# Side-chain swaps in a minibinder against a HotDog ACOT-type protein

The target is a HotDog ACOT-type domain-containing protein from Lactobacillaceae, possibly a single domain of it. Its binding site combines a helix bearing two acidic residues with a neighboring strand and loop.

Target sequence: MSAKQLTCNETFASASHRIFLSDLNEHETVFGGRILSWVDDSASISCERASRQVTVTASLDHINFIHPVVLQDGLDLQSYVTGAGHRSLEVFVKGVGEHLLTGEKFLAFSCFSTFVTLSKSPNPALPEIVPVTDEQKFICAGYDERNAARKAGRAVQKDLMDHLEL

Starting minibinder, 72 residues: SDPLEEFAAQVGENAQAMGEYMARKLGPDVRVKSVTVEAERNGDFIDVSALITLIDDDGNTPPAVLRMRKRQ

The predicted pose of the binder on its target:
């Protein structure tokens, strides 16, 4: 089937932010709602570039904290779509920190988010995503496995919720 | 206080703020209906899921899930 193809680069979105210490109270496992909103913004732009229709956040999965950020750091959020199903898109988001006074850059965190088209019959149909860089190729190669795990997890959680008593 | 309860509360607050942000992006008639938080100990970790339910005029916005993990 000849689906439209888009490169990961065509879905790329980024934004730079200055960090306040209150935003990173516990950088290993939790970050505040402000940083979550930045992640969601960047990812939503990538999804609308890929789909050219309204999408909504379906999930934001565990953030992989790599390196802490501090007051004199900048944080560049970068995102691109890494796979698409019939109605869903997966987005990879990474935070690139920068020590602003020296210019040294470092990888602060990464995460995955899933968006779905608001329409149940997306038009245009969602594209096939084509990786370009080595990072993108590695990430996109894992999409089918991550997507299957998400579908399995939703089924288990739904089963559990259907049997819970109020 | 209990680390599980503290982390669940933090994730719930983050989920409420994220849901309000998502609602503002979707339109003036969209708002957070509920945030439901579940927490579980898994080995050395505490896992928290927050289900964010929005309400809009179409009633078709699916819920969103925020999943966070903390080492105990």
């Amino acid at each position: 089937m000849s689906a439209k193809q888009l490169t990961c680069n065509e879905t790329f979105a980024s934004a730079s932010h200055r960090i306040f210490l209150s935003d990173l109270n516990e950088h290993e496992t939790v970050f505040g709602g402000r940083i979550l909103s930045w992640v969601d913004d960047s990812a939503s732009i990538s999804c609308e570039r890929a789909s050219r229709q309204v999408t909504v956040t379906a999930s934001l999965d565990h953030i992989n904290f790599i390196h802490p950020v501090v007051l004199q750091d900048g944080l560049d959020l970068q995102s691109y779509v890494t796979g698409a199903g019939h109605r869903s898109l997966e987005v990879f988001v990474k935070g690139v920190g920068e020590h602003l006074l020296t210019g040294e850059k470092f990888l602060a965190f990464s995460c995955f988010s899933t968006f779905v088209t608001l329409s149940k019959s997306p038009n245009p149909a969602l594209p096939e995503i084509v990786p370009v860089t080595d990072e993108q190729k590695f990430i996109c190669a894992g999409y089918d496995e991550r997507n299957a795990a998400r579908k399995a997890g939703r089924a288990v959680q739904k089963d559990l919720m259907d049997h819970l008593e109020l | 206080s209990d680390p599980l309860e503290e982390f669940a509360a933090q994730v719930g607050e983050n989920a409420q703020a994220m849901g309000e942000y998502m609602a503002r992006k979707l339109g003036p008639d969209v708002r957070v209906k509920s945030v439901t938080v579940e927490a579980e100990r898994n080995g050395d970790f505490i896992d928290v899921s927050a289900l964010i339910t929005l309400i809009d005029d179409d009633g078709n916005t699916p819920p969103a899930v925020l999943r966070m993990r903390k080492r105990q």

All structures and outcomes here come from a computational model, and none is a laboratory measurement.

In the starting design, the binder's first helix lies against the target helix that carries L36, S37, D40 and D41. The binder's third strand pairs with the target's strand through backbone hydrogen bonds to A58 and L60. Each mutant is made from the running best and compared with it, beginning with the starting design.

## 1. N14E+L26F

N14E+L26F comes out far behind in the prediction. Both swaps lie in the binder's first helix, where N14 hydrogen-bonds to the backbone of target F31 and G33, and L26 rests against target V56. The mutant cannot be placed reliably. Glutamate lacks asparagine's side-chain hydrogen-bond donor, a plausible cost, but its effect cannot be separated from that of L26F.

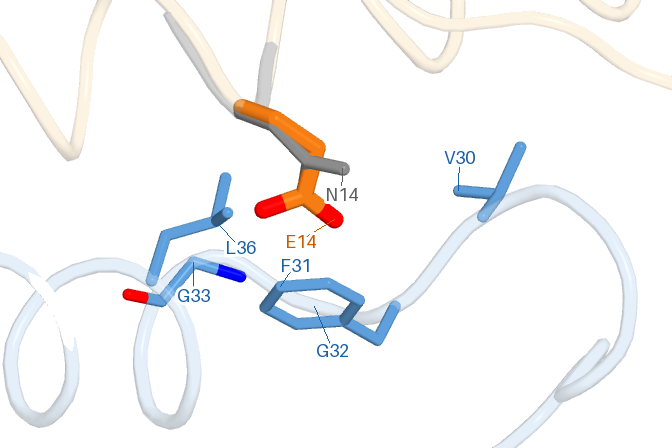
N14E is overlaid on the earlier pose, with the old side chain in gray, the new one in orange, and target V30, F31, G32, G33 and L36 in blue. Each close-up shows one of several predicted models, with close polar atoms joined by dashes; a bond that most other predictions lack is treated as absent in the text.

## 2. L26E+A64F

L26E+A64F is computed to be unfavorable. Binder L26 and third-strand A64 originally make nonpolar contacts with target V56 and A58, respectively, and the mutant's position is uncertain. A charge beside the valine or a bulky ring beside the alanine could be responsible.

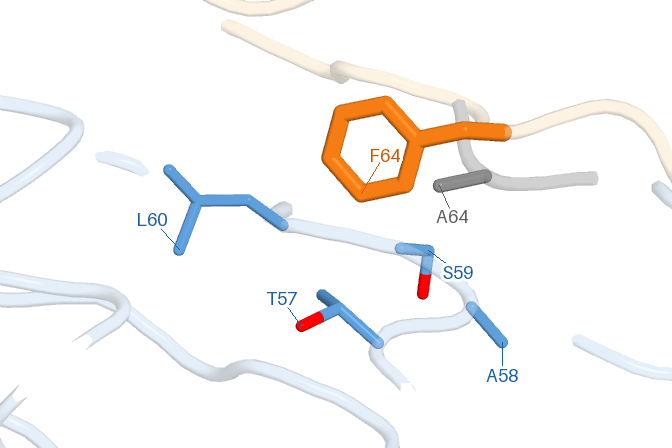
A64F is shown beside target T57, A58, S59 and L60.

## 3. N14Y+K25Y

The N14Y+K25Y mutant is expected to be a weaker binder. It replaces both the amide that bonds to the target backbone and the helix lysine that forms salt bridges with target D40 and D41. No dependable arrangement emerges, perhaps because tyrosine reproduces neither the compact amide nor the positive charge.

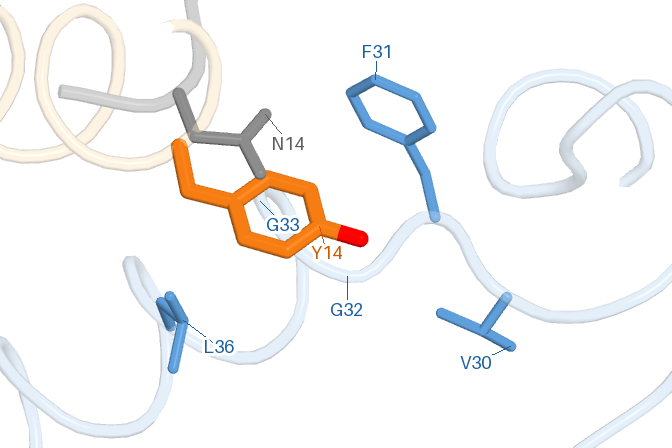
N14Y appears with target V30, F31, G32, G33 and L36.

## 4. F7P

F7P is far inferior by the score. F7, early in the binder's first helix, leans on target V30, and the model finds no convincing placement after the swap. Proline removes the aromatic surface and a backbone hydrogen-bond donor, so lost packing and a distorted helix are both possible causes.

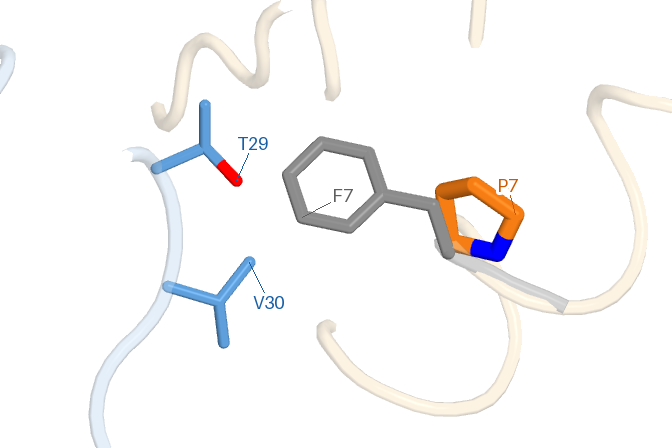
F7P is superimposed on the earlier pose near target T29 and V30.

## 5. A64K+L66P

With A64K+L66P, the design is much less likely to bind, by the model. In the binder's third strand, A64 meets target A58, while L66 sits against target L36 and L60. The new contacts cannot be read with confidence. Proline probably disturbs the pairing strand, although the added lysine may also contribute.

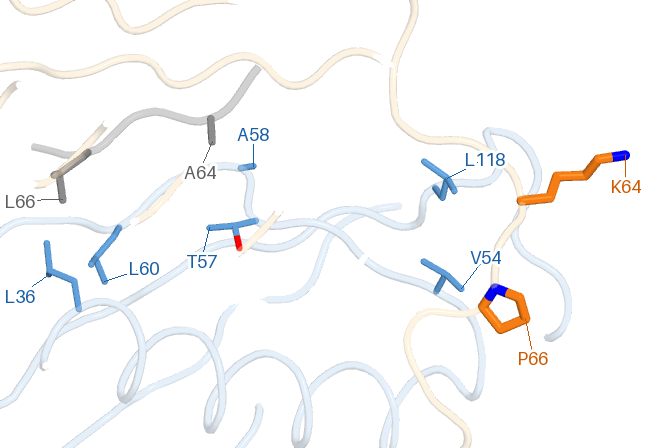
A64K+L66P is laid onto the earlier pose among target L36, V54, T57, A58, L60 and L118.

## 6. M18K+V65Y

M18K+V65Y is computed to be strongly unfavorable. M18 reaches from the binder helix to target D40 and L60, and the backbone of binder V65 bonds to target A58 and L60. The mutant has no well-defined placement. Burying a lysine against L60 may cost more than the nearby aspartate repays, though the tyrosine's share is unknown.

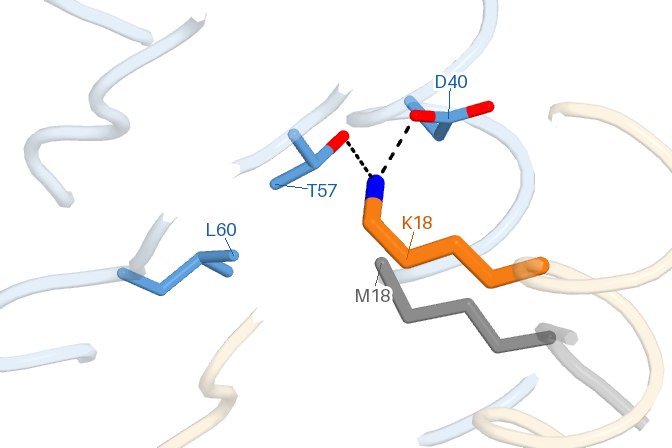
M18K is shown with target D40, T57 and L60.

## 7. R67L

R67L falls behind in the prediction. Binder R67 pairs its backbone with target L60 and forms a salt bridge with target D61, whereas the leucine mutant is not docked with any certainty. A purely nonpolar side chain may be a poor neighbor for this acidic part of the target strand.

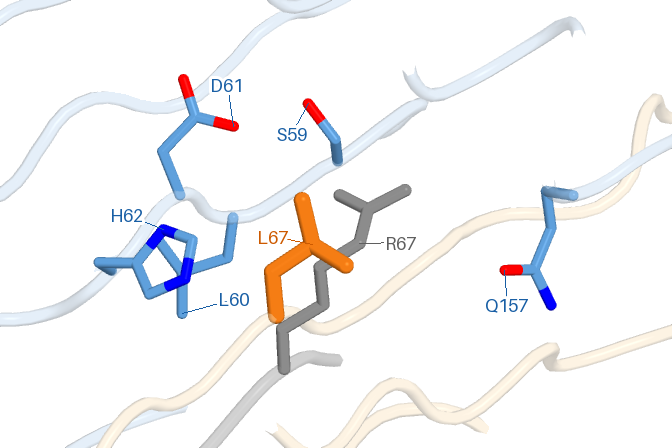
R67L appears alongside target S59, L60, D61, H62 and Q157.

## 8. R69A

R69A leaves the score essentially unchanged. The third-strand arginine touches target H62, while alanine makes no lasting contact, and binder R67 gains packing against target D61. The contact from position 69 therefore seems dispensable. The swap is not carried forward.

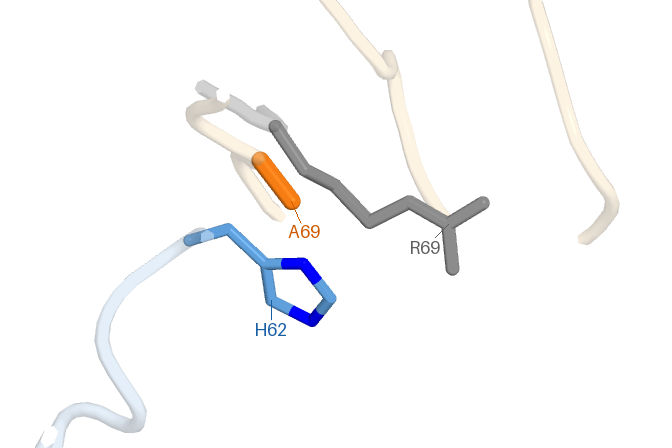
R69A is shown next to target H62.

## 9. K25H

K25H is expected to give a weaker binder. Besides its salt bridges to target D40 and D41, binder K25 hydrogen-bonds to target S44; with histidine, the binding geometry is unresolved. Histidine is shorter and mostly uncharged at neutral pH, which suggests that this acidic patch favors a long, positive side chain. The starting design remains the running best.

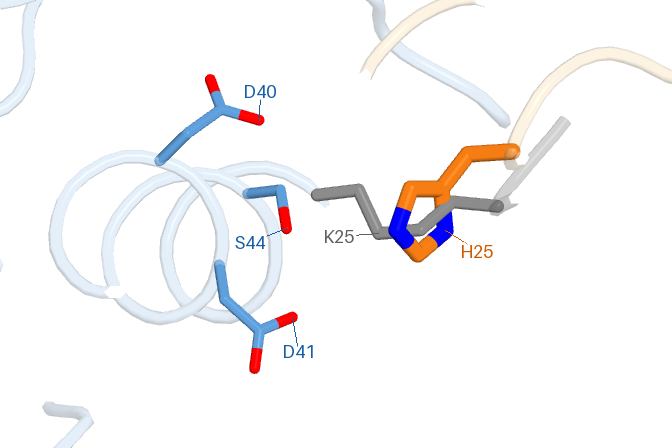
K25H is shown with target D40, D41 and S44.

## 10. A64I+M68Q

A64I+M68Q comes out far ahead in the prediction and becomes the running best. The binder shifts on the target, and both third-strand positions change partners. I64 meets target T57 where alanine met A58, and Q68 lies against target loop residues I63 and F65 where methionine touched V30.

Elsewhere, binder M22 moves from target T57 to D40, binder L66 and R67 gain packing against target I63 and D61, respectively, and binder N14 loses touch with target L36. The strand may be better seated overall, but neither swap can be credited alone.

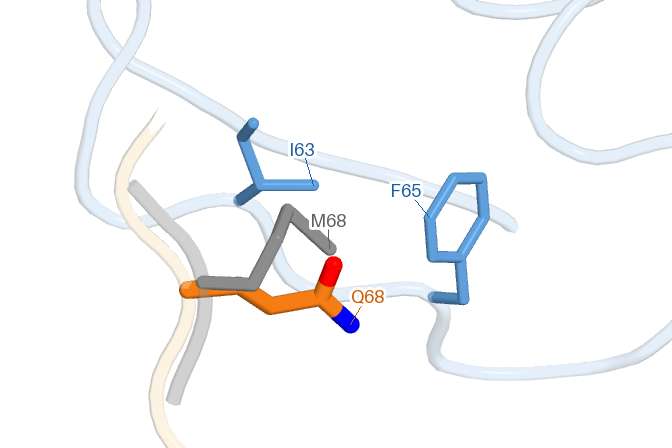
M68Q is shown near target I63 and F65, with the old binder overlaid on the new pose.

## 11. Q68E

Q68E is inferior by the score to the new running best. Glutamate touches target I63 and F65 just as glutamine does, so the contacts alone do not explain the drop. Because the two side chains are nearly the same shape, the likely penalty is a negative charge beside two hydrophobic residues.

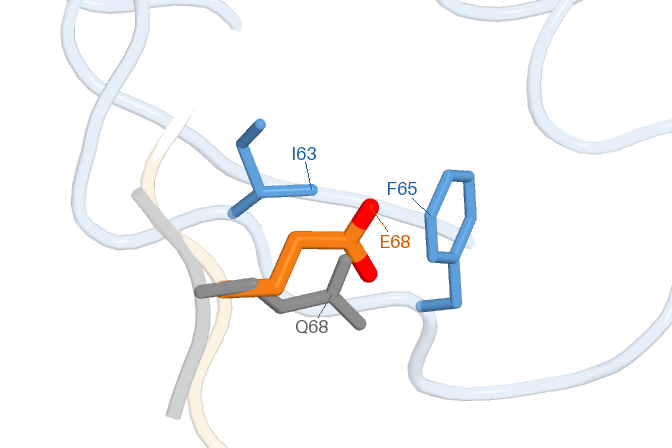
Q68E appears beside target I63 and F65.

## 12. P62L

P62L is computed to be favorable and joins the running best. Binder P62, in the third strand, touched target V56 in the starting design but by now has no persistent contact. Leucine only grazes V56, and a backbone hydrogen bond between binder R67 and target H62 is lost. These changes hardly account for the gain; leucine may simply suit a strand better than proline.

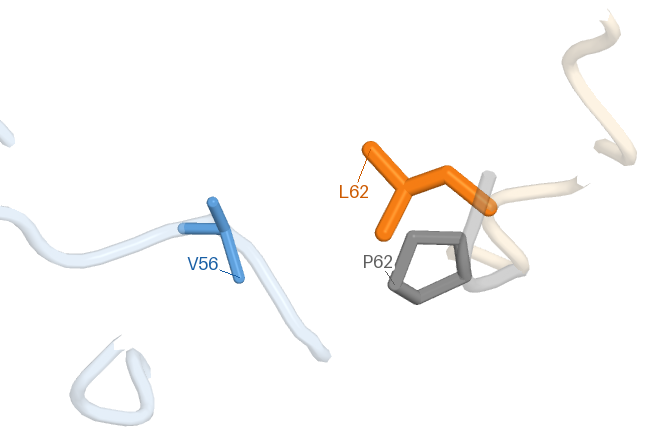
P62L is shown near target V56.

## 13. T53I

T53I comes out about level in the prediction and is not retained. Position 53 lies in the binder's second strand, where neither threonine nor isoleucine consistently reaches the target. The backbone bond between binder R67 and target H62 returns without evident benefit.

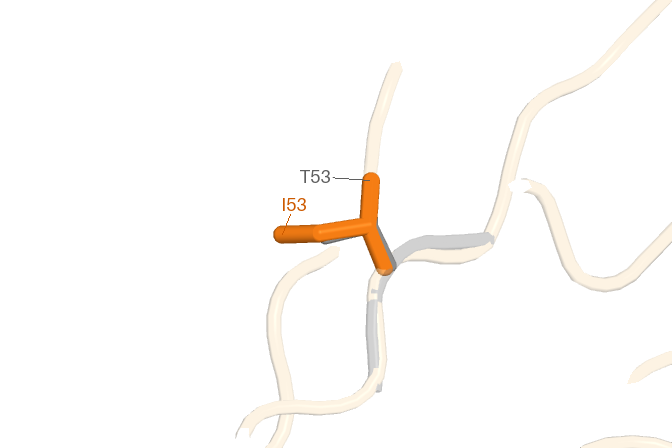
T53I is shown with no target residue close enough to be drawn.

## 14. Q68Y

By the model, the Q68Y mutant is less likely to bind. Tyrosine keeps the contacts with target I63 and F65, and binder R67 even gains a salt bridge to target D61 and a backbone bond to target H62. The contacts give no clear cause, although the large, rigid ring may fit the loop less well than glutamine.

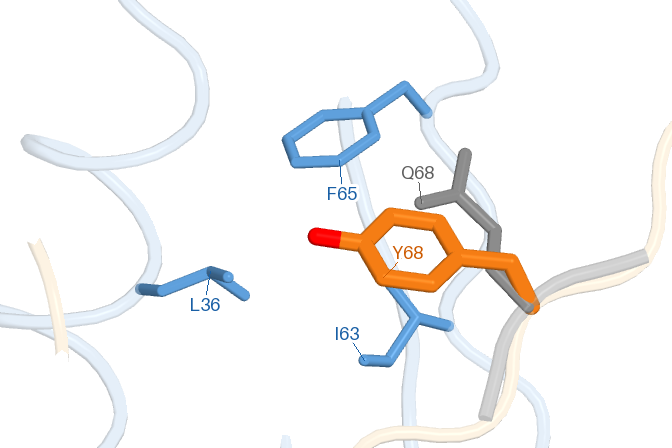
Q68Y appears among target L36, I63 and F65.

## 15. Q68L

Q68L is expected to make a much weaker binder. Leucine retains target I63 but loses target F65, and the binder shifts. Binder N14 gives up packing against target G33 and gains a hydrogen bond to the backbone of target F31, while binder R67 gains a salt bridge to target D61. Hydrophobicity alone appears insufficient at position 68, where the shorter, branched leucine may be unable to span both loop residues.

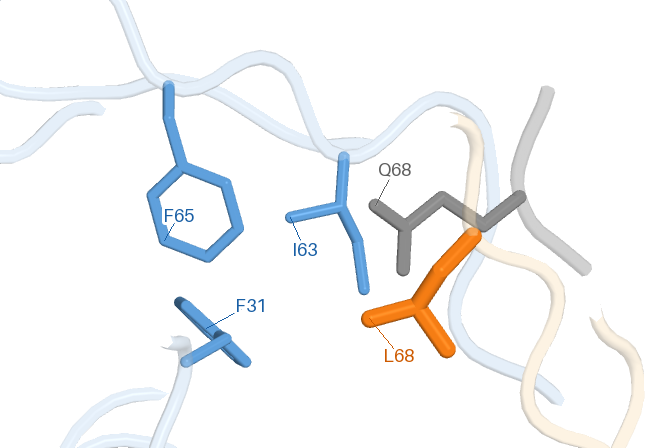
Q68L is shown with target F31, I63 and F65.

## 16. V65E

V65E is computed to be roughly neutral, so valine stays. Either residue makes the same backbone hydrogen bonds to target A58 and L60, and the mutant adds a salt bridge between binder R67 and target D61. Binder position 65 seems to act through its main chain, which would explain why it tolerates a charge.

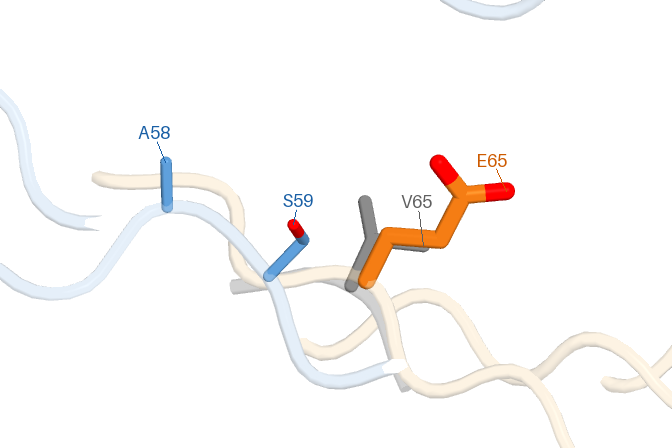
V65E appears next to target A58 and S59.

## 17. Y21M+I64F

Y21M+I64F lands far behind in the prediction. Y21, in the binder helix, rests on target S37 and D41 and hydrogen-bonds to the latter; methionine instead touches target R34 and S37. Binder I64 makes only light contact with target T57 and A58, whereas phenylalanine settles against A58. The binder shifts, and its N14 loses packing against target G33. The missing hydrogen bond, the added bulk at 64, or both could underlie the decline.

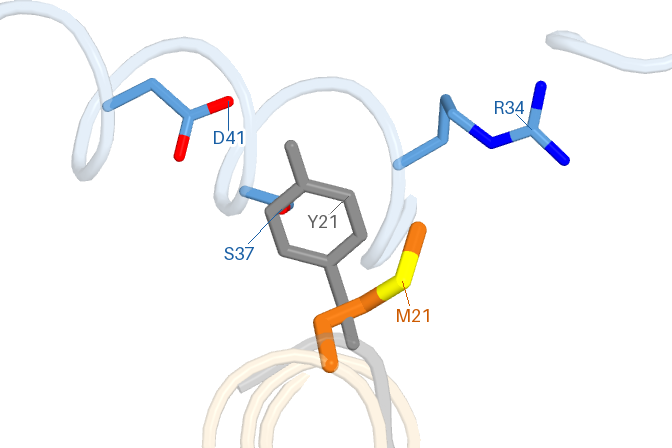
Y21M is shown with target R34, S37 and D41.

## 18. M18F+R67S

M18F+R67S is superior by the score and becomes the running best. In the binder helix, F18 keeps methionine's contacts with target L36, D40 and L60 and adds target S37. In the strand, S67 preserves arginine's backbone bonds to target L60 and I63 and its contact with target D61.

The ring may fill the space between the target's helix and strand more fully, but neither swap is tested alone. Arginine is evidently not required at 67 in this design, and serine, unlike the earlier leucine, keeps the position polar.

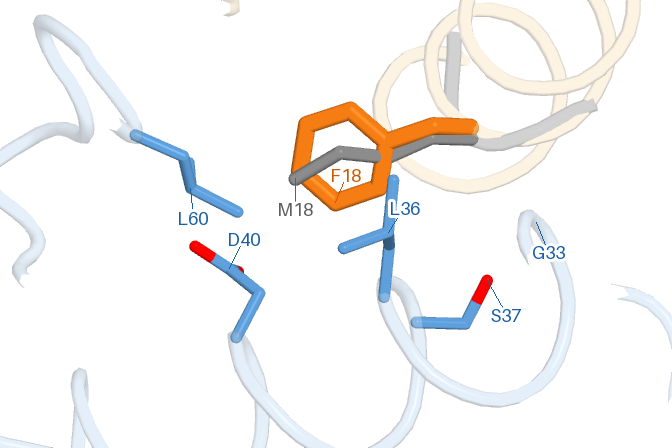
M18F appears among target G33, L36, S37, D40 and L60.

## The best design and what the predictions favor

The best design overall carries M18F+P62L+A64I+R67S+M68Q. It comes out far ahead of the starting design in the prediction, and its interface is modelled with confidence.

Final sequence: SDPLEEFAAQVGENAQAFGEYMARKLGPDVRVKSVTVEAERNGDFIDVSALITLIDDDGNTLPIVLSQRKRQ

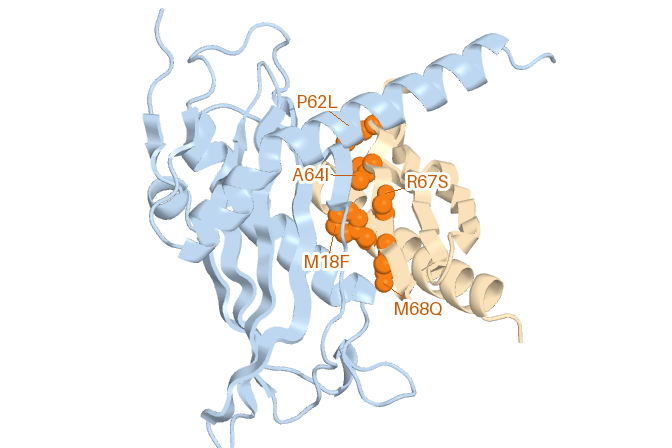
The whole final complex is shown with the target in pale blue, the binder in pale orange, and side chains that differ from the start as orange spheres.

On the binder's helix, the predictions favor a hydrophobic center flanked by polar contacts. Phenylalanine at 18 sits against target L36 and L60, and a small amide at 14 bonds to the backbone of target G33. Tyrosine at 21 hydrogen-bonds to target D41, methionine at 22 touches target D40, and lysine at 25 bridges both acids. Of these positions, only 25 is tested by a single swap.

On the third strand, the predictions favor intact backbone pairing from binder positions 65 and 67 to target A58, L60 and I63, with nonpolar I64 and L66 against target T57 and L60. Leucine is preferred to proline at binder position 62, and a polar residue appears to suit 67. The clearest preference is at 68, where neutral, flexible glutamine against target I63 and F65 outranks glutamate, tyrosine and leucine. Binder positions 53, 65 and 69 each tolerate the single swap tried.

The predictions argue against proline at 7, histidine at 25 and leucine at 67. On the less direct evidence of paired swaps, they also disfavor proline at 66, a charge at 18, lysine or phenylalanine at 64, and the tested replacements of binder N14, Y21 and L26.